# Varying an antibody interface against a UPF0033 domain

The starting design was an antibody Fv modelled against a mostly helical surface of a UPF0033 domain-containing protein from Hyphomicrobiales. Every structure and outcome here reflects a computed view of the interface, not a laboratory measurement.

Target: MASDPDIVDARGQKCPLPVLRMEKRLEALAPGARLVVLATDPIAKVDIPLHCRQNGHAVTFAQEAGVLRFEIVKNAG

Starting design: VH: EVQLVQSGAEVKKPGSSVKVSCKASGGTSSSNFYSWVRQAPGQGLEWMGAILVIEGKANYAQKFQGRVTITADESTSTAYMELSSLRSEDTAVYYCARNDGSHLSFLYWGQGTLVTVSS VL: NFMLTQPHSVSESPGKTVTISCTRSSGDIAIFGAQWYQQRPGSAPTTVIYEGSNRPSGVPDRFSGSIDSSSNSASLTISGLKTEDEADYYCQSFENSYLEWIFGGGTKLTVL

Predicted complex (target, then binder):
């Protein structure tokens, strides 16, 4: 749906690829926009939140069936 | 398979700094992180911080923020932990630990380094 | 941050089974994971369970781990207890908000 948050599907990709793809997509989004990142690399549990914290983005995640779903809110600027 | 060998015991005065090394041998991986964990005499394990080698970025427990610095040198497969402004309560055995590149678990542990802080 | 609560000590006879609990005060332990470490006196810790239920190579299959989502807890179960199992056992879990690995207070296992 056009109203859904943007999704970066990084399942199967290893660190740092999920973070790099996340940042590329975030560059195109307005401050406060929501982005979802899907990942399967367990290292993403550290990599993505660390990067978000360093850049002021809010992040939470959940895991189901081996898939990590990160919900990110882009820094207001 | 991975062996972590730490630098030797140290005796330090209050107010000084200590830098402990942890050299890895064996194993191959691109997604390693090294953690530092300490244990005061008769006490439990306390996580101090970690470095995610591929990002070159460290994160520290709030208790140690501002006093601890963790670095890694990929060319020598060595991680370092430096703790500054030492106090007597920093007397502890300091352990390094590492993942296997695929999991966040501390799968490999160093032998420990005793740091004694006394006047 | 969250806390991991373990019993201070447990004891059991050789050949019997013991279970050590580890309860996480907030955040879903199944998502953040649980690890178990064994530390014999005078020795460095070694990993006996990672990610809830996995055993590293060389750890006997009498060591098992489980997660109970309803109580938000992890358990380490040691069957066929041997005197060599006498050690301190620590659970650990990860905190996403502050990116910390938190240890429980440890459980002293005595085999009598």
């Amino acid at each position: 749906m056009a109203s859904d948050p943007d999704i970066v599907d990084a399942r199967g990709q290893k660190c740092p690829l999920p973070v790099l793809r996340m940042e590329k997509r975030l560059e195109a989004l307005a401050p406060g926009a929501r982005l979802v990142v899907l990942a399967t690399d367990p290292i993403a549990k550290v990599d993505i939140p660390l990067h978000c914290r360093q850049n002021g983005h809010a992040v939470t995640f959940a895991q189901e069936a081996g898939v990590l779903r990160f919900e990110i809110v882009k820094n207001a600027g | 398979e991975v062996q972590l060998v730490q630098s030797g015991a140290e005796v330090k005065k209050p107010g000084s700094s200590v830098k402990v090394s942890c050299k890895a041998s064996g194993g191959t991986s691109s997604s390693n992180f090294y953690s530092w964990v300490r244990q005061a005499p008769g006490q439990g394990l306390e996580w101090m911080g970690a470095i995610l080698v591929i990002e070159g970025k460290a994160n520290y427990a709030q208790k140690f923020q501002g006093r601890v610095t963790i670095t890694a040198d990929e060319s020598t497969s060595t991680a370092y932990m430096e703790l500054s402004s030492l106090r007597s309560e920093d007397t502890a055995v300091y352990y390094c630990a590492r993942n296997d590149g695929s999991h966040l678990s501390f799968l490999y542990w160093g032998q420990g380094t005793l740091v004694t802080v006394s006047s | 941050n969250f806390m991991l609560t373990q019993p201070h000590s447990v004891s059991e006879s050789p050949g019997k089974t013991v279970t050590i609990s580890c309860t996480r005060s907030s955040g879903d332990i199944a998502i953040f994971g649980a690890q178990w470490y064994q530390q014999r006196p005078g020795s460095a810790p070694t990993t006996v369970i990672y990610e809830g239920s996995n055993r590293p190579s060389g750890v006997p299959d009498r060591f098992s781990g489980s997660i109970d989502s309803s109580s938000n807890s992890a358990s380490l179960t040691i069957s066929g207890l041997k005197t060599e199992d006498e050690a301190d056992y620590y659970c650990q879990s990860f905190e996403n908000s502050y990116l910390e690995w938190i240890f429980g207070g440890g459980t002293k296992l005595t085999v009598l």

Numbering runs sequentially along each chain, and antibody residues are labelled heavy or light. From CDR-H2, heavy L52 and E55 lay against target D47, while heavy K57 reached target L50 and Q54. Heavy L104, in CDR-H3, rested on target I43, K45 and V46. Light I31 and F32, in CDR-L1, met target Q63 and F61, and light L99, in CDR-L3, covered target P49, L50 and R53.

## 1. Heavy L52V and E55M, light L99D

This design changed L to V at heavy position 52, E to M at heavy 55 and L to D at light 99. Predicted affinity stood far below that of the start. No reliable pose emerged, but aspartate was plausibly a poor partner for nonpolar target P49 and L50, since burying a charge is costly.

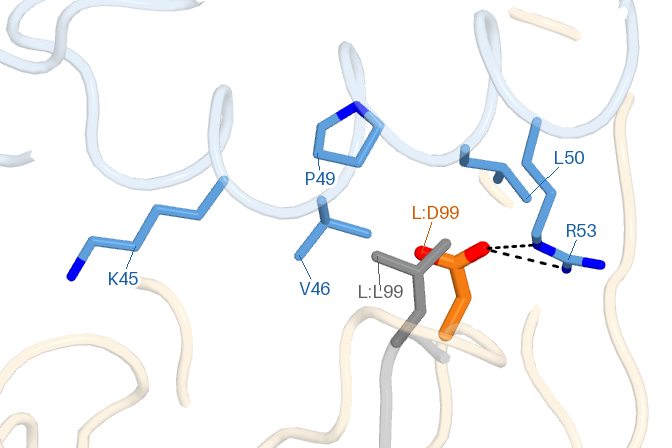
Light L99D is shown near target P49, L50 and R53, with the old side chain gray, the new one orange and target residues blue. In every panel, a dashed line is a polar contact in that particular model; the description keeps to bonds found in a majority of the models.

## 2. Heavy L104T, light N96L and L99E

With L to T at heavy position 104, N to L at light 96 and L to E at light 99, predicted binding deteriorated. The antibody could not be placed with confidence. Two interface leucines had become polar, a likely cost, although no mutation was tested separately.

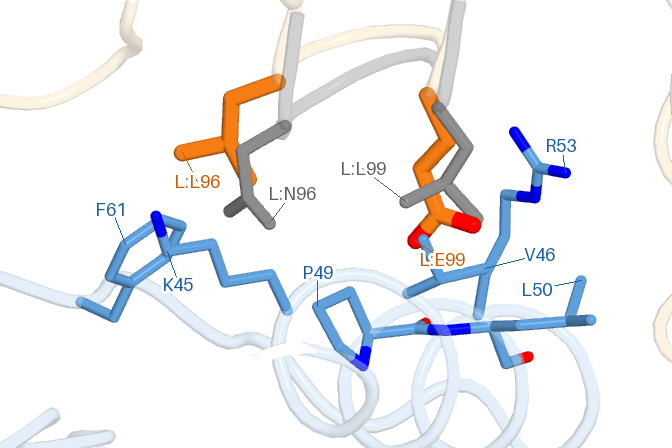
Light L99E and N96L are overlaid on the earlier pose, near target P49, L50 and F61.

## 3. Heavy L52V and E55Y

The prediction for L to V at heavy position 52 and E to Y at heavy 55 was, in a word, worse. Both original residues had contacted target D47. The shorter valine may have lost that reach, but the pose was too uncertain to tell.

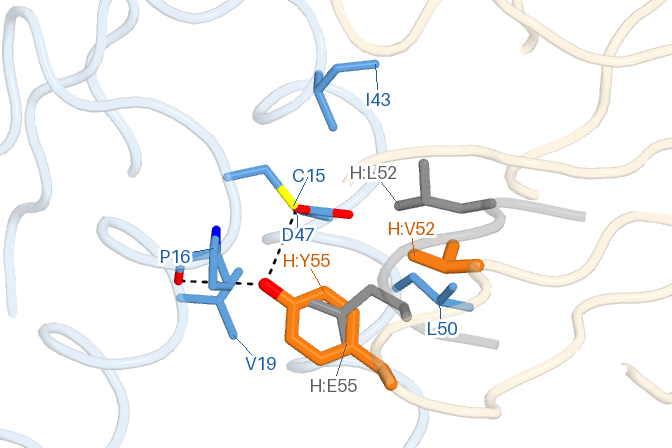
Heavy E55Y and L52V appear with target P16, V19 and D47.

## 4. Light N96T

Changing N to T at light position 96 made the antibody stickier toward the target in the model. Asparagine had only grazed target F61, whereas threonine settled against target P49. Its methyl group probably suited the nonpolar proline ring. This became the working design.

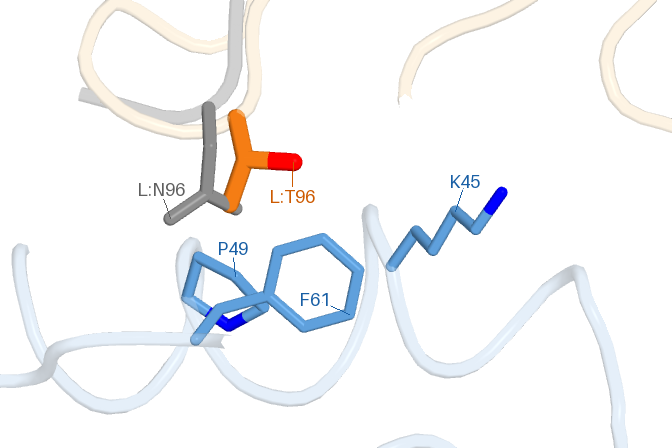
Light N96T is drawn beside target K45, P49 and F61.

## 5. Heavy S102R and L104V, light F32K

After S to R at heavy position 102, L to V at heavy 104 and F to K at light 32, the predicted hold was far weaker. No dependable pose remained. Possible causes included lost aromatic packing on target F61, a shorter reach toward target V46, and a bulky charge beside target P42 and I43.

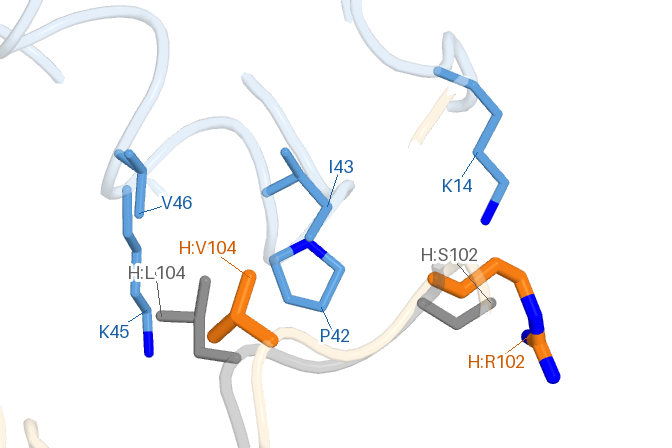
Heavy L104V and S102R are superimposed on the earlier pose, near target P42, I43 and V46.

## 6. Light Y98F

Computed affinity after Y to F at light position 98 stood about level with that of the working design. Tyrosine there only brushed target R53, while phenylalanine made a backbone hydrogen bond to it. Heavy K57 also gained a hydrogen bond to target Q54. The hydroxyl seemed dispensable, but the mutation was not kept.

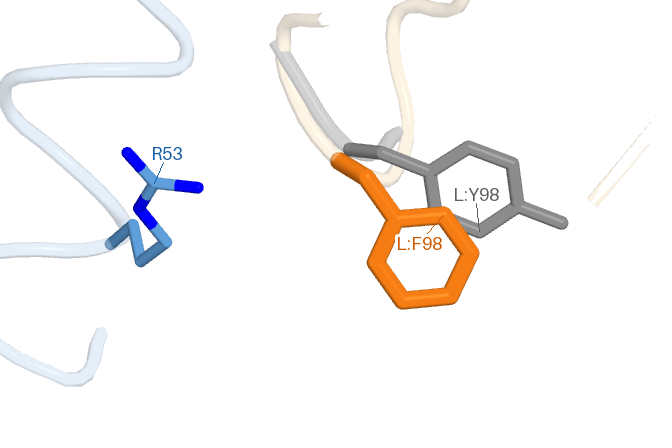
Light Y98F is shown with target R53.

## 7. Heavy S31D, light S97D

With S to D at both heavy position 31 and light 97, modelled binding deteriorated sharply. Neither serine had made steady contact. Heavy D31 now sat near target D41, and light D97 skimmed target R53. Repulsion between the neighbouring aspartates may have outweighed new packing of heavy F33 on target I43 and heavy L104 on target P42.

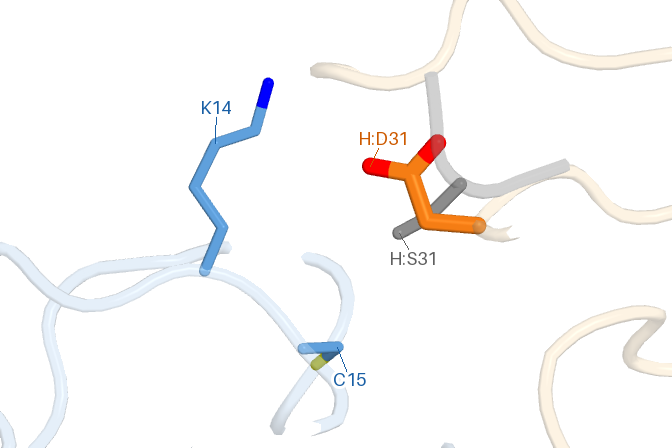
Heavy S31D appears with target K14 and C15.

## 8. Heavy E55D, G101N and S102A

The heavy chain took E to D at position 55, G to N at 101 and S to A at 102, and the computed verdict was worse. Aspartate kept a negative charge near target D47 but lost the glutamate's packing. The other two positions remained marginal, while heavy L104 lost its contact with target V46.

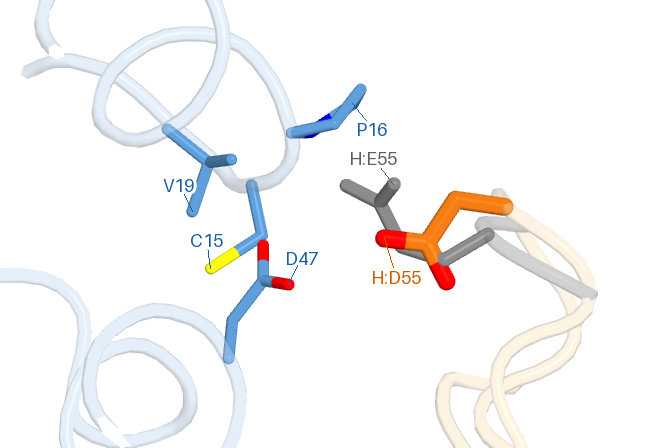
Heavy E55D is drawn near target P16, V19 and D47.

## 9. Heavy E55D and K57G

Changing E to D at heavy position 55 and K to G at heavy 57 left the antibody about as sticky in the prediction. The pose changed, however. Positions that had met target D47 and Q54 now faced target K24, so the tie said little about the original site. Neither mutation was retained.

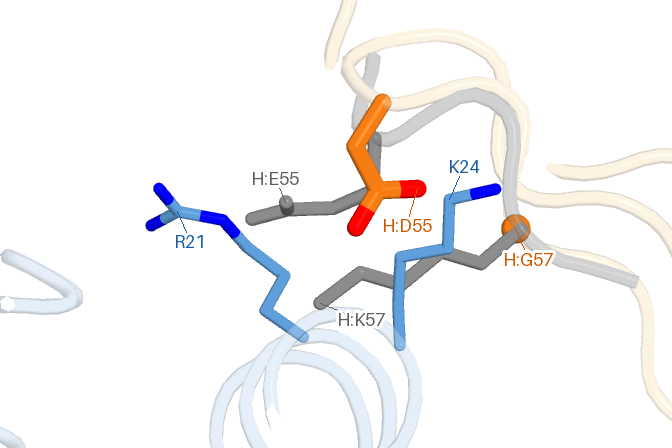
Heavy E55D and K57G appear near target R21 and K24, with the old binder laid onto the new pose.

## 10. Heavy K57H, light I31Y

With K to H at heavy position 57 and I to Y at light 31, the expected hold was much weaker. Lysine had rested on target Q54, while isoleucine had contacted target F61 and made a backbone hydrogen bond to target K45. Tyrosine may have crowded that site, though no trustworthy pose was available to check.

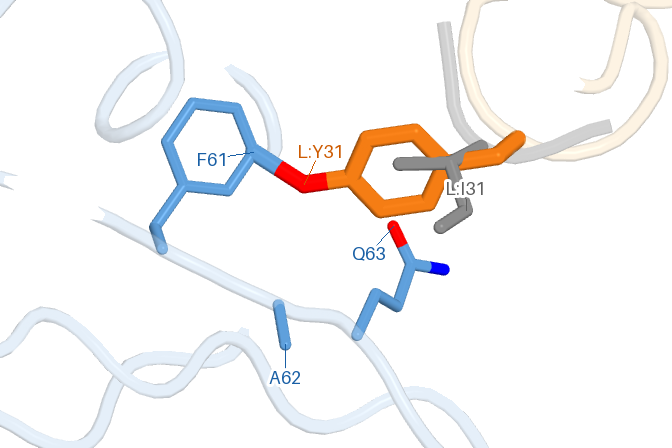
Light I31Y is shown beside target F61, A62 and Q63.

## 11. Heavy H103P

Predicted affinity after H to P at heavy position 103 fell below that of the working design. Proline pressed against target P42 and I43, where histidine had made little contact. However, heavy L104 lost target I43 and V46, and light F94 lost target K45. The rigid proline probably reshaped CDR-H3 at its neighbours' expense.

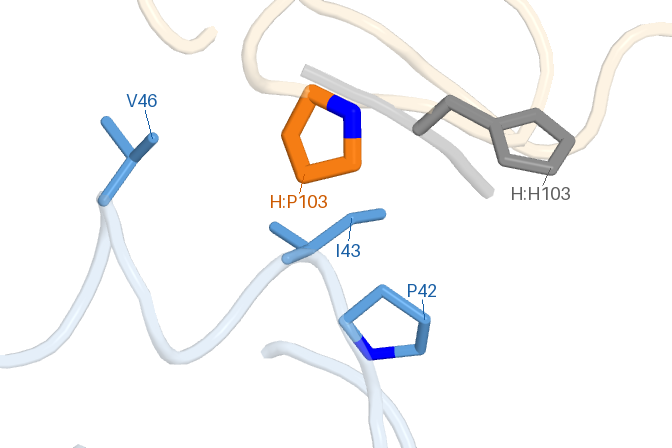
Heavy H103P appears near target P42, I43 and V46, with the old binder fitted to the new pose.

## 12. Heavy K57P

On changing K to P at heavy position 57, computed binding deteriorated. The antibody adopted another pose, exchanging lysine's contact with target Q54 for a proline contact with target K24. Design 9 had also moved, suggesting that this lysine helped set the orientation.

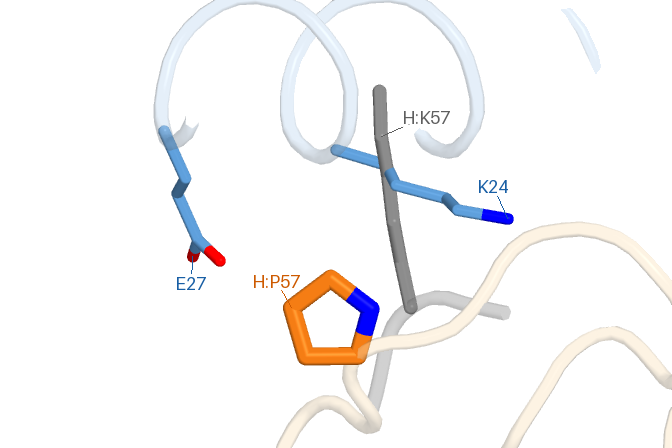
Heavy K57P appears near target K24 and E27, with the old binder overlaid on the new pose.

## 13. Light F94H and T96M

For F to H at light position 94 and T to M at light 96, the prediction was far worse. The original residues had lain against target K45 and P49, and their replacements could not be placed reliably. The more polar histidine may have packed less well, but its effect was not separable from methionine's.

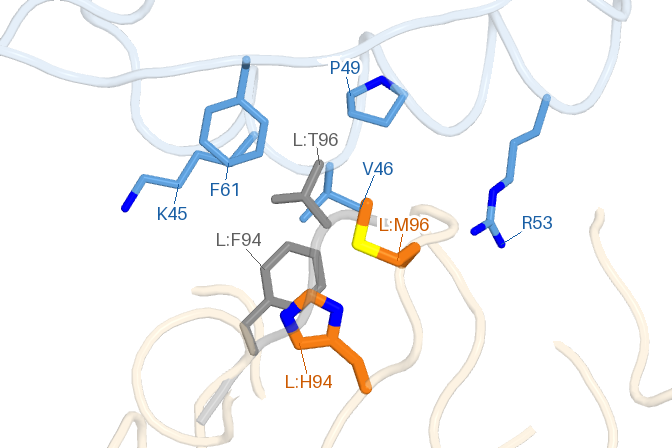
Light T96M and F94H are drawn with target K45, V46, P49 and F61.

## 14. Heavy E55Y and G101A, light T96F

Combining E to Y at heavy position 55, G to A at heavy 101 and T to F at light 96 left predicted stickiness about the same. Tyrosine covered target P16, V19 and D47, phenylalanine spanned target P49 and F61, and alanine stayed peripheral. Light S97 gained a backbone hydrogen bond to target R53, but light F94 lost target K45. The contacts did not clearly explain the tie, and design 4 remained the working design.

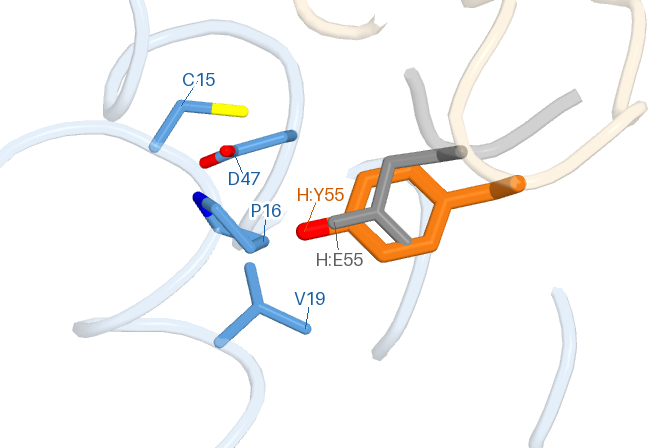
Heavy E55Y is shown with target P16, V19 and D47.

## 15. Heavy F33I and E55I, light L99I

With F to I at heavy position 33, E to I at heavy 55 and L to I at light 99, the modelled hold was stronger. Heavy I33 reached target V46, whereas phenylalanine had lacked steady contact. Heavy I55 made only faint contacts but removed the negative charge beside target D47. Light I99 preserved packing on target V46, P49 and L50, and heavy K57 gained a hydrogen bond to target Q54. Both added packing and reduced repulsion may have contributed. All three mutations were carried forward.

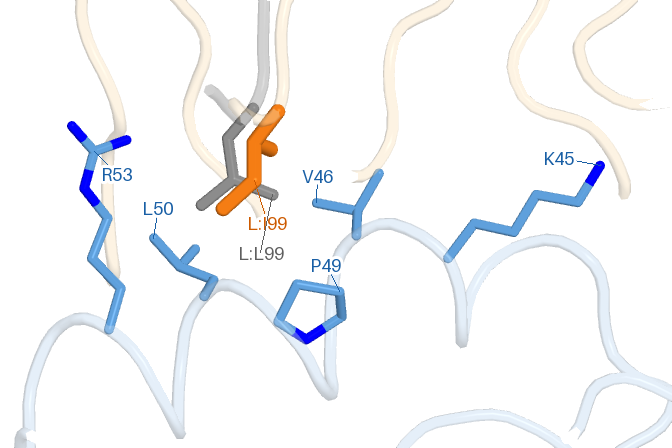
Light L99I is drawn beside target V46, P49 and L50.

## 16. Heavy I55R and H103T

After I to R at heavy position 55 and H to T at heavy 103, predicted affinity stood above that of the working design. Where isoleucine had scarcely reached the surface, arginine lay against target V19 and D47 and formed salt bridges with target E23 and D47. Threonine, like histidine, only grazed target P42 and I43, while heavy I33 gained target I43. Charge pairing was the likeliest explanation, although arginine was not tested alone. Both mutations were kept.

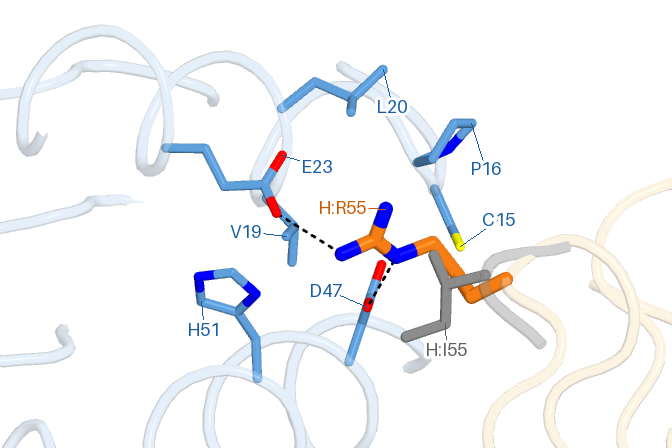
Heavy I55R is shown with target V19, E23 and D47.

## What the predictions favored

Design 16 was the best overall, with predicted binding far better than the start. It carried heavy F33I, E55R and H103T, and light N96T and L99I.

Final design: VH: EVQLVQSGAEVKKPGSSVKVSCKASGGTSSSNIYSWVRQAPGQGLEWMGAILVIRGKANYAQKFQGRVTITADESTSTAYMELSSLRSEDTAVYYCARNDGSTLSFLYWGQGTLVTVSS VL: NFMLTQPHSVSESPGKTVTISCTRSSGDIAIFGAQWYQQRPGSAPTTVIYEGSNRPSGVPDRFSGSIDSSSNSASLTISGLKTEDEADYYCQSFETSYIEWIFGGGTKLTVL

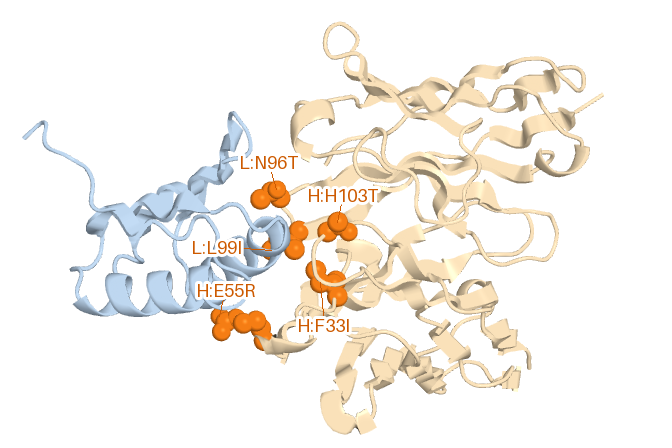
The final complex is shown with the target pale blue, the binder pale orange and side chains that differ from the start as orange spheres.

The predictions favored a nonpolar centre, with heavy I33 and L104 and light F94, I99 and W101 gathered around target V46. Beside it, light T96 supplied compact packing on target P49, and light I31 and F32 covered target F61.

At the edge, they favored long, positive side chains: heavy R55 paired with target E23 and D47, and heavy K57 hydrogen bonded to target H51 and Q54. Heavy L52 packed nearby, while heavy N59 and light S97 and Y98 held target R53 through hydrogen bonds.

Proline at heavy 57 or 103 was disfavored on its own. Evidence from combined mutations also argued against acidic residues at light 99 or near target D41 and D47, and against shortening the leucines at heavy 52 and 104.